Biochemist: The target is putative ComF operon protein 2 from Aneurinibacillus.

Target sequence: MKMVNVLEEIAWEVLNEHWDHLDLLCKCEQCKGDVYALMMNALPPRYVTTDAGRVFIKVEFMNEQSLTNVLCQLAKAAEIVAVKPSHPLPNPDLPTVVE

Starting minibinder sequence: NRLRFKIKGIITAEYEGNIYTAELNTEKGAIARATAISDNGEEGTLYALVERKKDRYSAYYMLQVPNKDPLYIRDVKDVKIEEIN

Predicted starting complex, target first:
């Protein structure tokens, strides 16, 4: 059984649609991944096991209100990463740099 | 070399019967944030996510009221977006 979280696909598509416009951020793969992870952690998952289920959820997100939640999380995530770039961790409040 | 935008204007939006007003006046990157105040004193946050449409800039406007889903605000006309370098 293949179970997928449709929000992974939706959030990734939204991030990529806007990524080139978000010029406040370091644009490396790590920063992009950090934005994506923050979005995903803030969005309720939508698991499905069939292609019909995937389509059903995708149709739900054609609604502007549902899509706006994803965009709002993108905006919030991008601001977080903009003040703490992902390069070898400008995050000195986390003393877990042993690794 | 990051893109910066001057975003200025006043946005009103109705959410669940309350009218929120926010003033954007910022020189920030692709995302602007302002406090929105409703006509009954409730507070929310207005986000503007700037996006490039070929040869111009526009924005996606959203109202976040605490503990509620964010609201998409359509037909915003009173906001100016200027790129600054």
């Amino acid at each position: 059984m293949k179970m997928v979280n449709v929000l992974e696909e939706i959030a990734w598509e939204v991030l990529n649609e806007h990524w080139d416009h978000l010029d406040l951020l370091c644009k490396c793969e790590q920063c992009k991944g950090d934005v994506y992870a923050l979005m995903m952690n803030a969005l309720p998952p939508r698991y499905v096991t069939t292609d019909a289920g995937r389509v059903f959820i995708k149709v739900e997100f054609m609604n502007e209100q549902s899509l706006t939640n994803v965009l709002c999380q993108l905006a919030k995530a991008a601001e977080i990463v903009a003040v703490k770039p992902s390069h070898p961790l400008p995050n000195p409040d986390l003393p877990t740099v042993v690794e | 070399n990051r893109l910066r935008f001057k975003i200025k204007g006043i946005i009103t939006a109705e959410y669940e019967g309350n009218i929120y007003t926010a003033e954007l006046n910022t020189e920030k990157g692709a995302i602007a944030r302002a406090t929105a105040i409703s006509d009954n004193g409730e507070e929310g946050t207005l986000y503007a996510l700037v996006e490039r449409k070929k040869d111009r800039y526009s924005a996606y406007y959203m109202l976040q009221v605490p503990n509620k889903d964010p609201l998409y605000i359509r037909d915003v006309k009173d906001v100016k977006i200027e790129e600054i370098n």

Structural biologist: All the complex structures and binding effects here are computed predictions, not measurements.

Biochemist: What happens when the binder takes L3R, R33N, Y60F and P70H?

Structural biologist: They are predicted to weaken binding greatly. In the parent, our best binder so far, Arg33 forms a salt bridge with target Glu79, Tyr60 hydrogen-bonds to target Thr68, and Pro70 rests against that same helix. The new design has no reliable placement, so I can't say which loss matters.

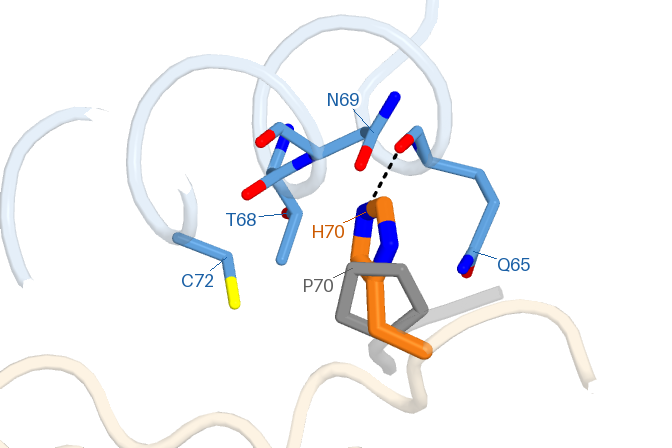
P70H, with the old side chain gray, the new one orange, and target Gln65, Thr68, Asn69 and Cys72 blue. Dashes in these pictures mark polar contacts in a single prediction; a bond that most other predictions lack is treated as absent in the text.

Biochemist: How about R33H, Y47V, E51L and D69E?

Structural biologist: That set is predicted to be very damaging, and we keep the starting binder. No dependable complex emerges. Shorter side chains may fail to replace binder Arg33's salt bridge and binder Tyr47's broad contact with target Cys72, Ala75 and Lys76.

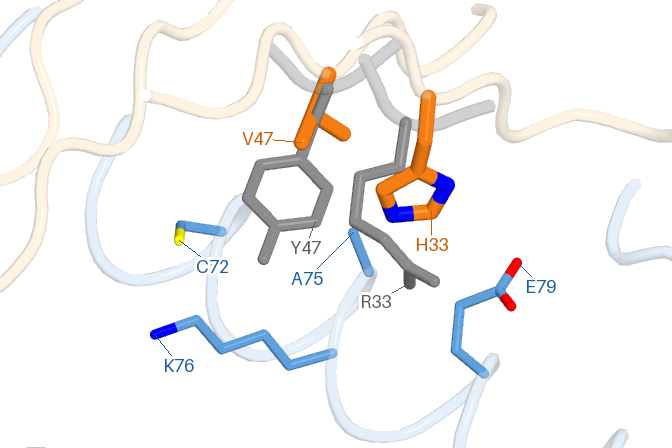
Y47V and R33H beside target Cys72, Ala75, Lys76 and Glu79.

Biochemist: And R2Y, I31D, D69E and P70D?

Structural biologist: Binding is predicted to weaken sharply, with the binder's position left uncertain. The parent's Ile31 touches target Ala75, and its Pro70 touches target Cys72. Burying aspartates there would probably be costly. Binder Arg2, which hydrogen-bonds to the backbone of target Leu24, is also gone.

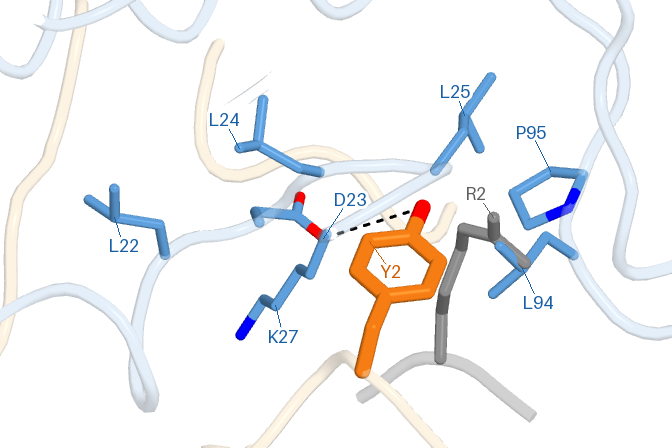
R2Y near target Asp23, Leu24 and Leu25.

Biochemist: What do A30I and Y60H do?

Structural biologist: They are predicted to strengthen binding, and this design becomes the parent. Binder Ala30 reaches only target His21, whereas isoleucine also meets His18 and Leu22. Binder His60 stays against target Leu71 but gives up the tyrosine's hydrogen bond to Thr68. Elsewhere, binder Arg4 gains a salt bridge to target Asp23. Fuller hydrophobic packing plausibly helps, though neither mutation is tested alone.

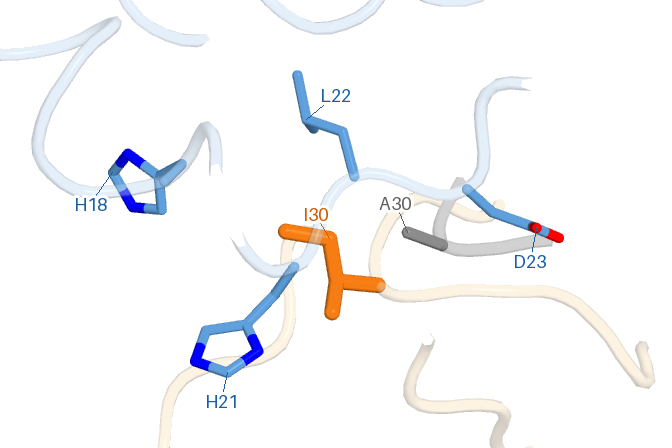
A30I with target His18, His21, Leu22 and Asp23.

Biochemist: What about P70Q with Y72H?

Structural biologist: The pair is predicted to be highly damaging. In the parent, Pro70 and Tyr72 lie along a target helix, both making backbone hydrogen bonds to its Gln65. The design has no trustworthy bound arrangement, perhaps because this loop depends on proline's rigidity and tyrosine's larger ring.

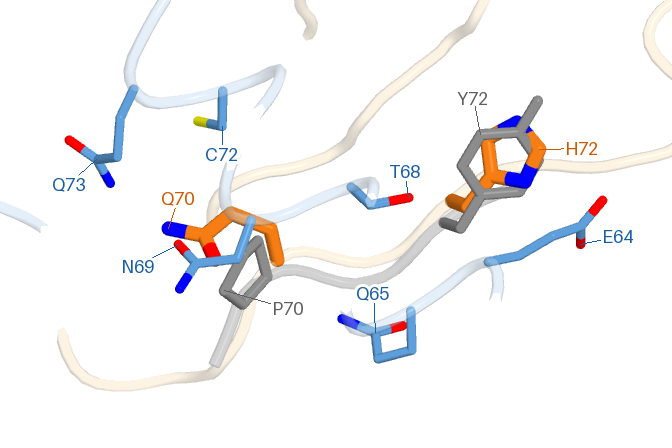
P70Q and Y72H along target Glu64, Gln65, Thr68, Asn69 and Cys72.

Biochemist: How does the design with R2P and Q64D fare?

Structural biologist: It is predicted to be advantageous, and both mutations carry forward. Binder Gln64 only grazes target Lys76, while the negative aspartate forms a salt bridge with it. Binder Pro2 still touches target Asp23, without arginine's salt bridge, and binder Leu3 gains a backbone hydrogen bond with target His21. The benefit could come from either site.

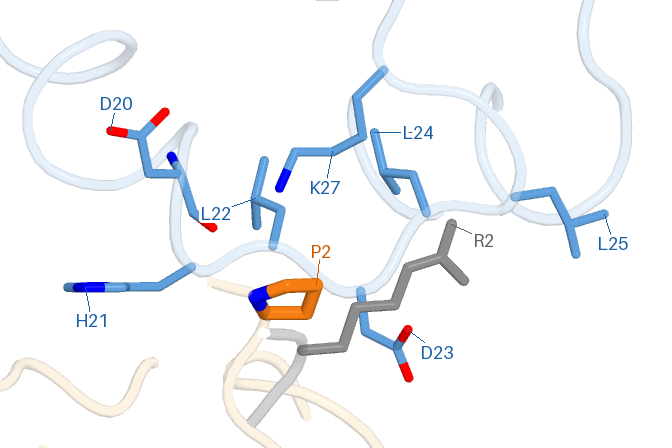
R2P beside the target stretch from Asp20 to Leu25, and Lys27.

Biochemist: Suppose we add L3T, D64W, P70H and R74N?

Structural biologist: Together they are predicted to weaken binding severely. They remove the salt bridges from binder Asp64 to target Lys76 and from binder Arg74 to target Glu64, along with the binder's Pro70 ring. Without a credible model of the complex, I can't divide the blame.

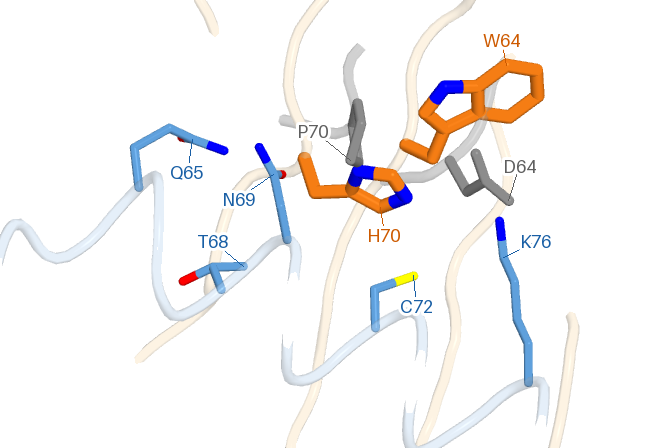
P70H and D64W with target Gln65, Thr68, Asn69, Cys72 and Lys76.

Biochemist: And V50Q with L71Y?

Structural biologist: These are predicted to weaken binding, so the parent stays. Binder position 50 has no consistent target contact either way, and tyrosine at 71, like leucine, only brushes the target. Neighboring binder Pro70 loses its contact with target Thr68, but the mutated residues' own contacts explain little.

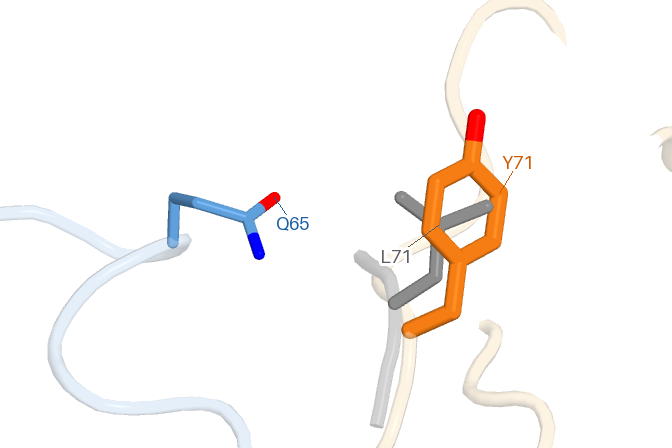
L71Y near target Gln65.

Biochemist: What comes of P2I, N67G and R74P?

Structural biologist: They are predicted to strengthen binding, giving a new parent. Local contacts don't show why: binder Ile2 only skims the target, position 67 stays clear of it, and Pro74 forfeits the salt bridge to target Glu64. However, hydrogen bonds appear from binder Tyr47 to target Glu79 and from binder His60 to target Thr68, so the strands may sit better against the helix.

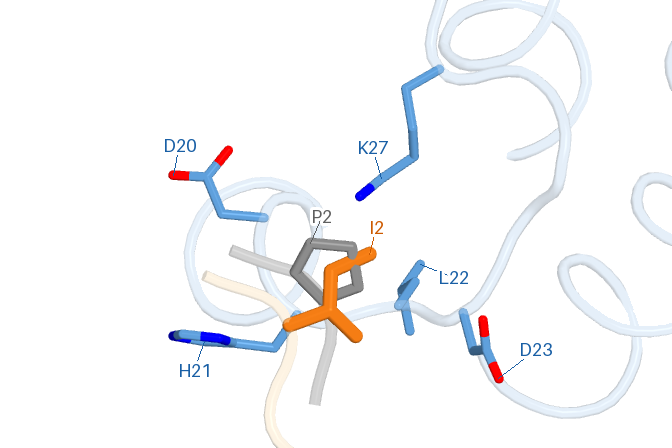
P2I among target Asp20, His21, Leu22, Asp23 and Lys27.

Biochemist: What about L3A, E43K, K80T and E83Q?

Structural biologist: This combination is predicted to be advantageous, and all four join the parent. None of these positions holds a lasting target contact before or after, so the interface contacts don't explain the gain.

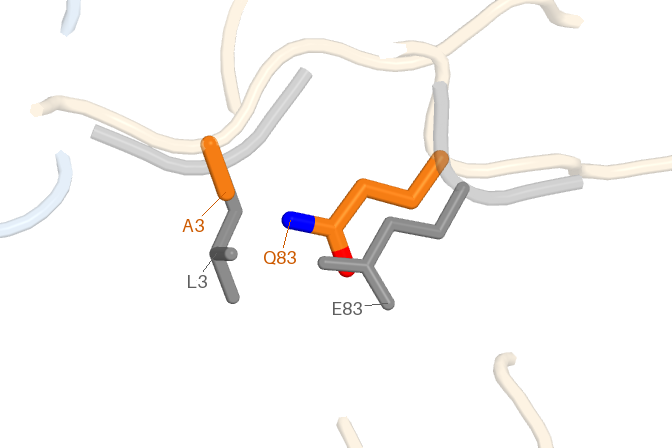
L3A and E83Q, with no target residue near enough to draw.

Biochemist: How do Y47R and D64E affect things?

Structural biologist: They are predicted to be very damaging. Binder Glu64 keeps the salt bridge to target Lys76, and binder Arg47 makes one with target Glu79 but lacks the tyrosine's contact with Cys72. The binder shifts, drawing its Ile30 off target His18 and His21. Charge pairing apparently can't make up for the altered fit.

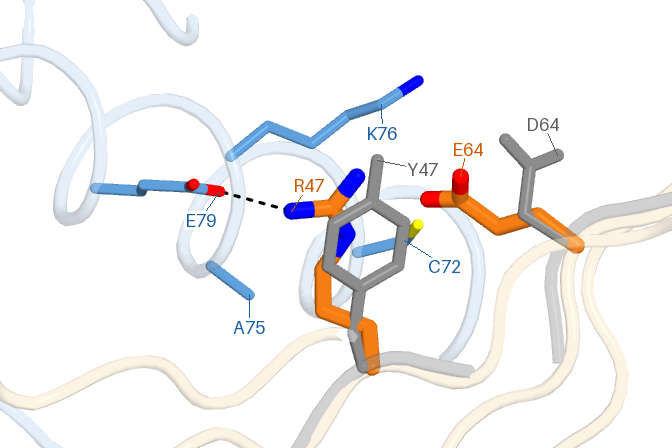
Y47R and D64E with target Cys72, Ala75, Lys76 and Glu79, the old binder overlaid on the new pose.

Biochemist: And I30A with Y72R?

Structural biologist: Binding is predicted to weaken greatly. Back at alanine, binder position 30 loses target His18 and Leu22. Binder Arg72 gains a salt bridge to target Glu64 and keeps the backbone hydrogen bond to Gln65, but no longer packs against it. This supports a role for the isoleucine without isolating it.

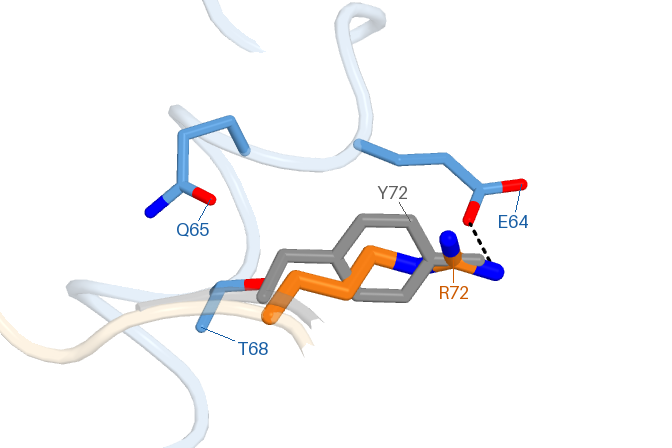
Y72R beside target Glu64, Gln65 and Thr68.

Biochemist: What do you see for R4Y and M62F?

Structural biologist: They are predicted to be severely damaging. Binder Tyr4 cannot retain arginine's salt bridge to target Asp23. Binder Phe62 keeps methionine's contacts with target Thr68, Leu71 and Cys72 and adds Ala75, yet the binder moves and its Ile30 leaves target His18 and His21. The lost charge or the stiffer ring could be responsible.

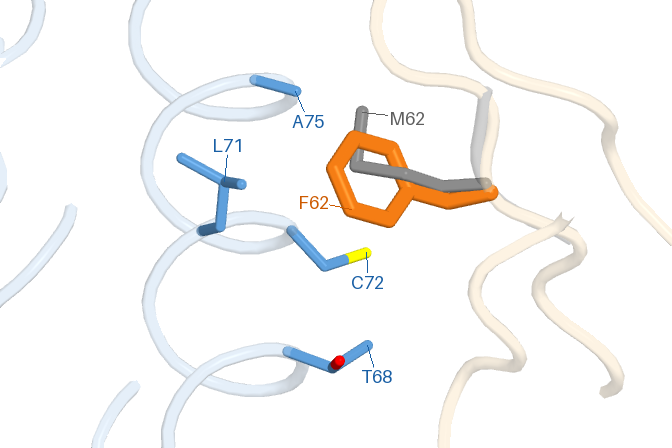
M62F with target Thr68, Leu71, Cys72 and Ala75, the old binder overlaid on the new pose.

Biochemist: How about I2F and I30L?

Structural biologist: The pair is predicted to weaken binding sharply. Binder position 2 trades target Asp23 for Leu25, and position 30 trades target His18, His21 and Leu22 for Leu24. As the binder repositions, its Tyr47 loses the hydrogen bond to target Glu79. I infer that shape matters here as well as hydrophobicity.

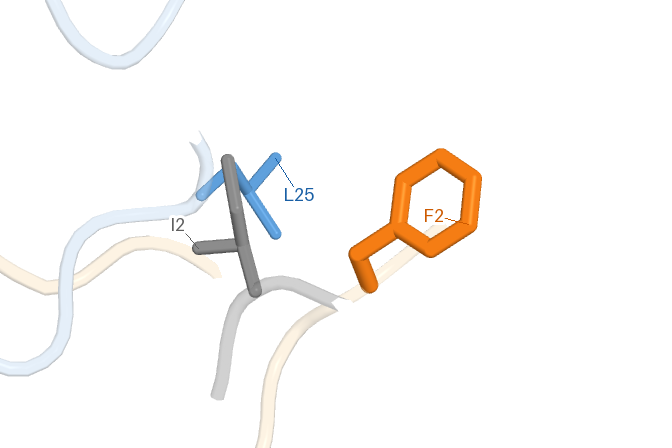
I2F by target Leu25, the old binder overlaid on the new pose.

Biochemist: What if we make D64M and Y72N?

Structural biologist: That is predicted to be highly damaging. Binder Met64 still touches target Cys72 but loses Lys76 and the salt bridge. Binder Asn72 keeps the tyrosine's partners with a smaller surface, while binder His60 loses its hydrogen bond to target Thr68. The missing charge pair is a likely contributor.

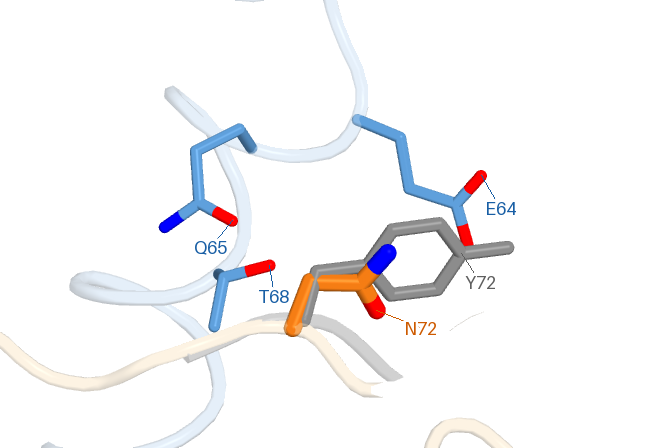
Y72N with target Glu64, Gln65 and Thr68.

Biochemist: And I2L with Y72S?

Structural biologist: These are predicted to weaken binding. Binder Leu2 keeps target Asp23 and adds His21. Binder Ser72 preserves the backbone hydrogen bond but no longer lies against target Glu64 and Gln65, which suggests the ring's surface is useful. Binder Tyr47 also loses its hydrogen bond to target Glu79.

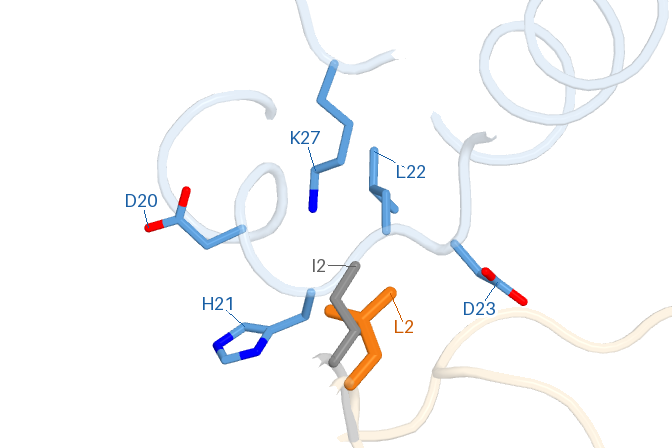
I2L near target Asp20, His21, Leu22, Asp23 and Lys27.

Biochemist: What follows from Y47D, L49I and M62F?

Structural biologist: They are predicted to weaken binding greatly. Binder Asp47 loses the tyrosine's whole patch, target Cys72, Ala75, Lys76 and Glu79, and may be repelled by that glutamate. Binder Ile49 keeps target Leu71 but loses His18. Binder Phe62 has the same partners as methionine, so the visible losses are mainly at 47 and 49.

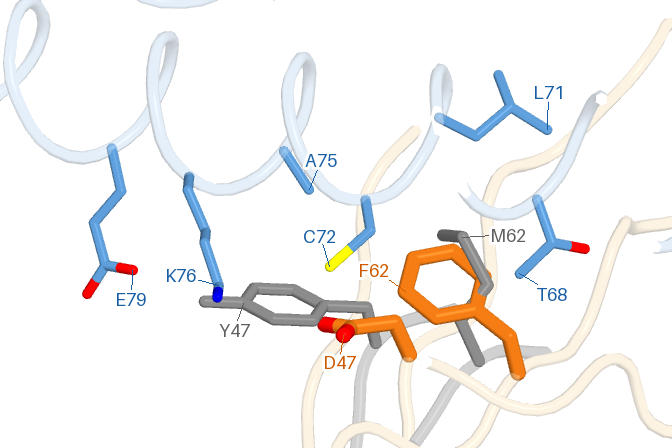
M62F and Y47D facing target Thr68, Leu71, Cys72, Ala75, Lys76 and Glu79.

Biochemist: How do I31D, L49A, L71Q and Y72E fare?

Structural biologist: The set is predicted to be very damaging, leaving no convincing complex. The parent's Ile31 spans target Leu22 and Ala75, and its Leu49 spans target His18 and Leu71. Aspartate and alanine probably fill those spaces poorly, and binder Glu72 could repel target Glu64.

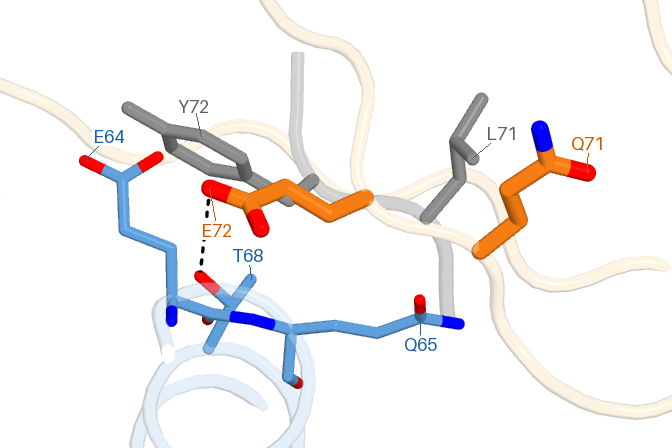
Y72E and L71Q beside target Glu64, Gln65 and Thr68.

Biochemist: And L49Y, D64I, P70Y and L71M?

Structural biologist: Binding is predicted to weaken severely, and the binder can't be placed with confidence. Binder Ile64 has no charge to pair with target Lys76, and tyrosines may crowd the spaces that the parent's Leu49 and Pro70 occupy.

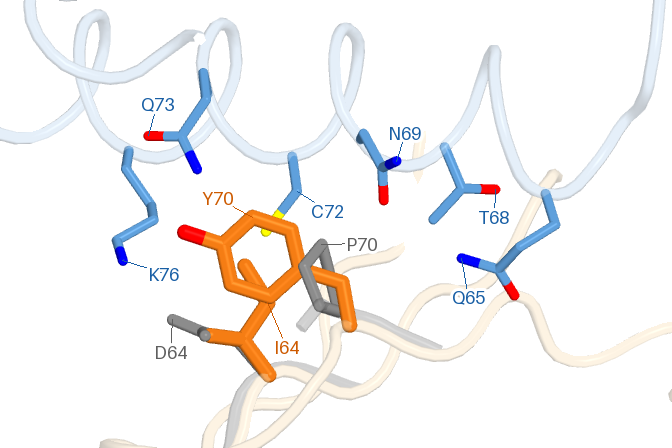
P70Y and D64I with target Gln65, Thr68, Asn69, Cys72 and Lys76, the variant overlaid on the parent's pose.

Biochemist: Which design is best overall?

Structural biologist: The one carrying R2I, L3A, A30I, E43K, Y60H, Q64D, N67G, R74P, K80T and E83Q. Together these are predicted to strengthen binding greatly over the start, with a confidently modelled interface.

Its sequence: NIARFKIKGIITAEYEGNIYTAELNTEKGIIARATAISDNGEKGTLYALVERKKDRYSAHYMLDVPGKDPLYIPDVKDVTIEQIN

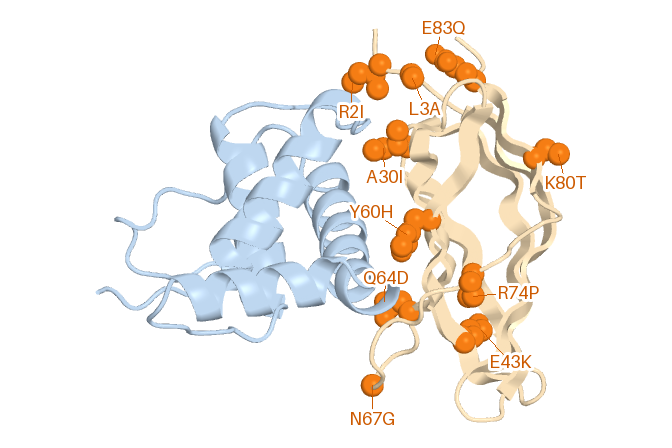
The final complex, with the target pale blue, the binder pale orange, and side chains that differ from the start as orange spheres.

Biochemist: So what does this target want from a binder?

Structural biologist: The predictions favor a closely fitted hydrophobic center, though mutations always come in groups, so individual preferences are inferred. Binder Ile30 covers target His18, His21 and Leu22, binder Ile31 and Leu49 link that region to target Ala75 and Leu71, and flexible binder Met62 lies over target Thr68, Leu71 and Cys72.

Along that helix, they favor rings: binder Tyr47 reaching from target Cys72 to Glu79, binder His60 hydrogen-bonding to target Thr68, and binder Pro70 and Tyr72 presenting their backbone to target Gln65. Complementary charges complete the fit, with binder Arg4, Arg33 and Asp64 facing target Asp23, Glu79 and Lys76, respectively.

They argue against replacing binder Pro70 or the tyrosines at 47 and 72, shrinking or reshaping Ile30, putting aspartate at 31 or phenylalanine at 62, and removing the charge at 64. Designs that gain a salt bridge while giving up established packing can fare much worse, so the predictions favor charge pairs that leave the hydrophobic fit intact.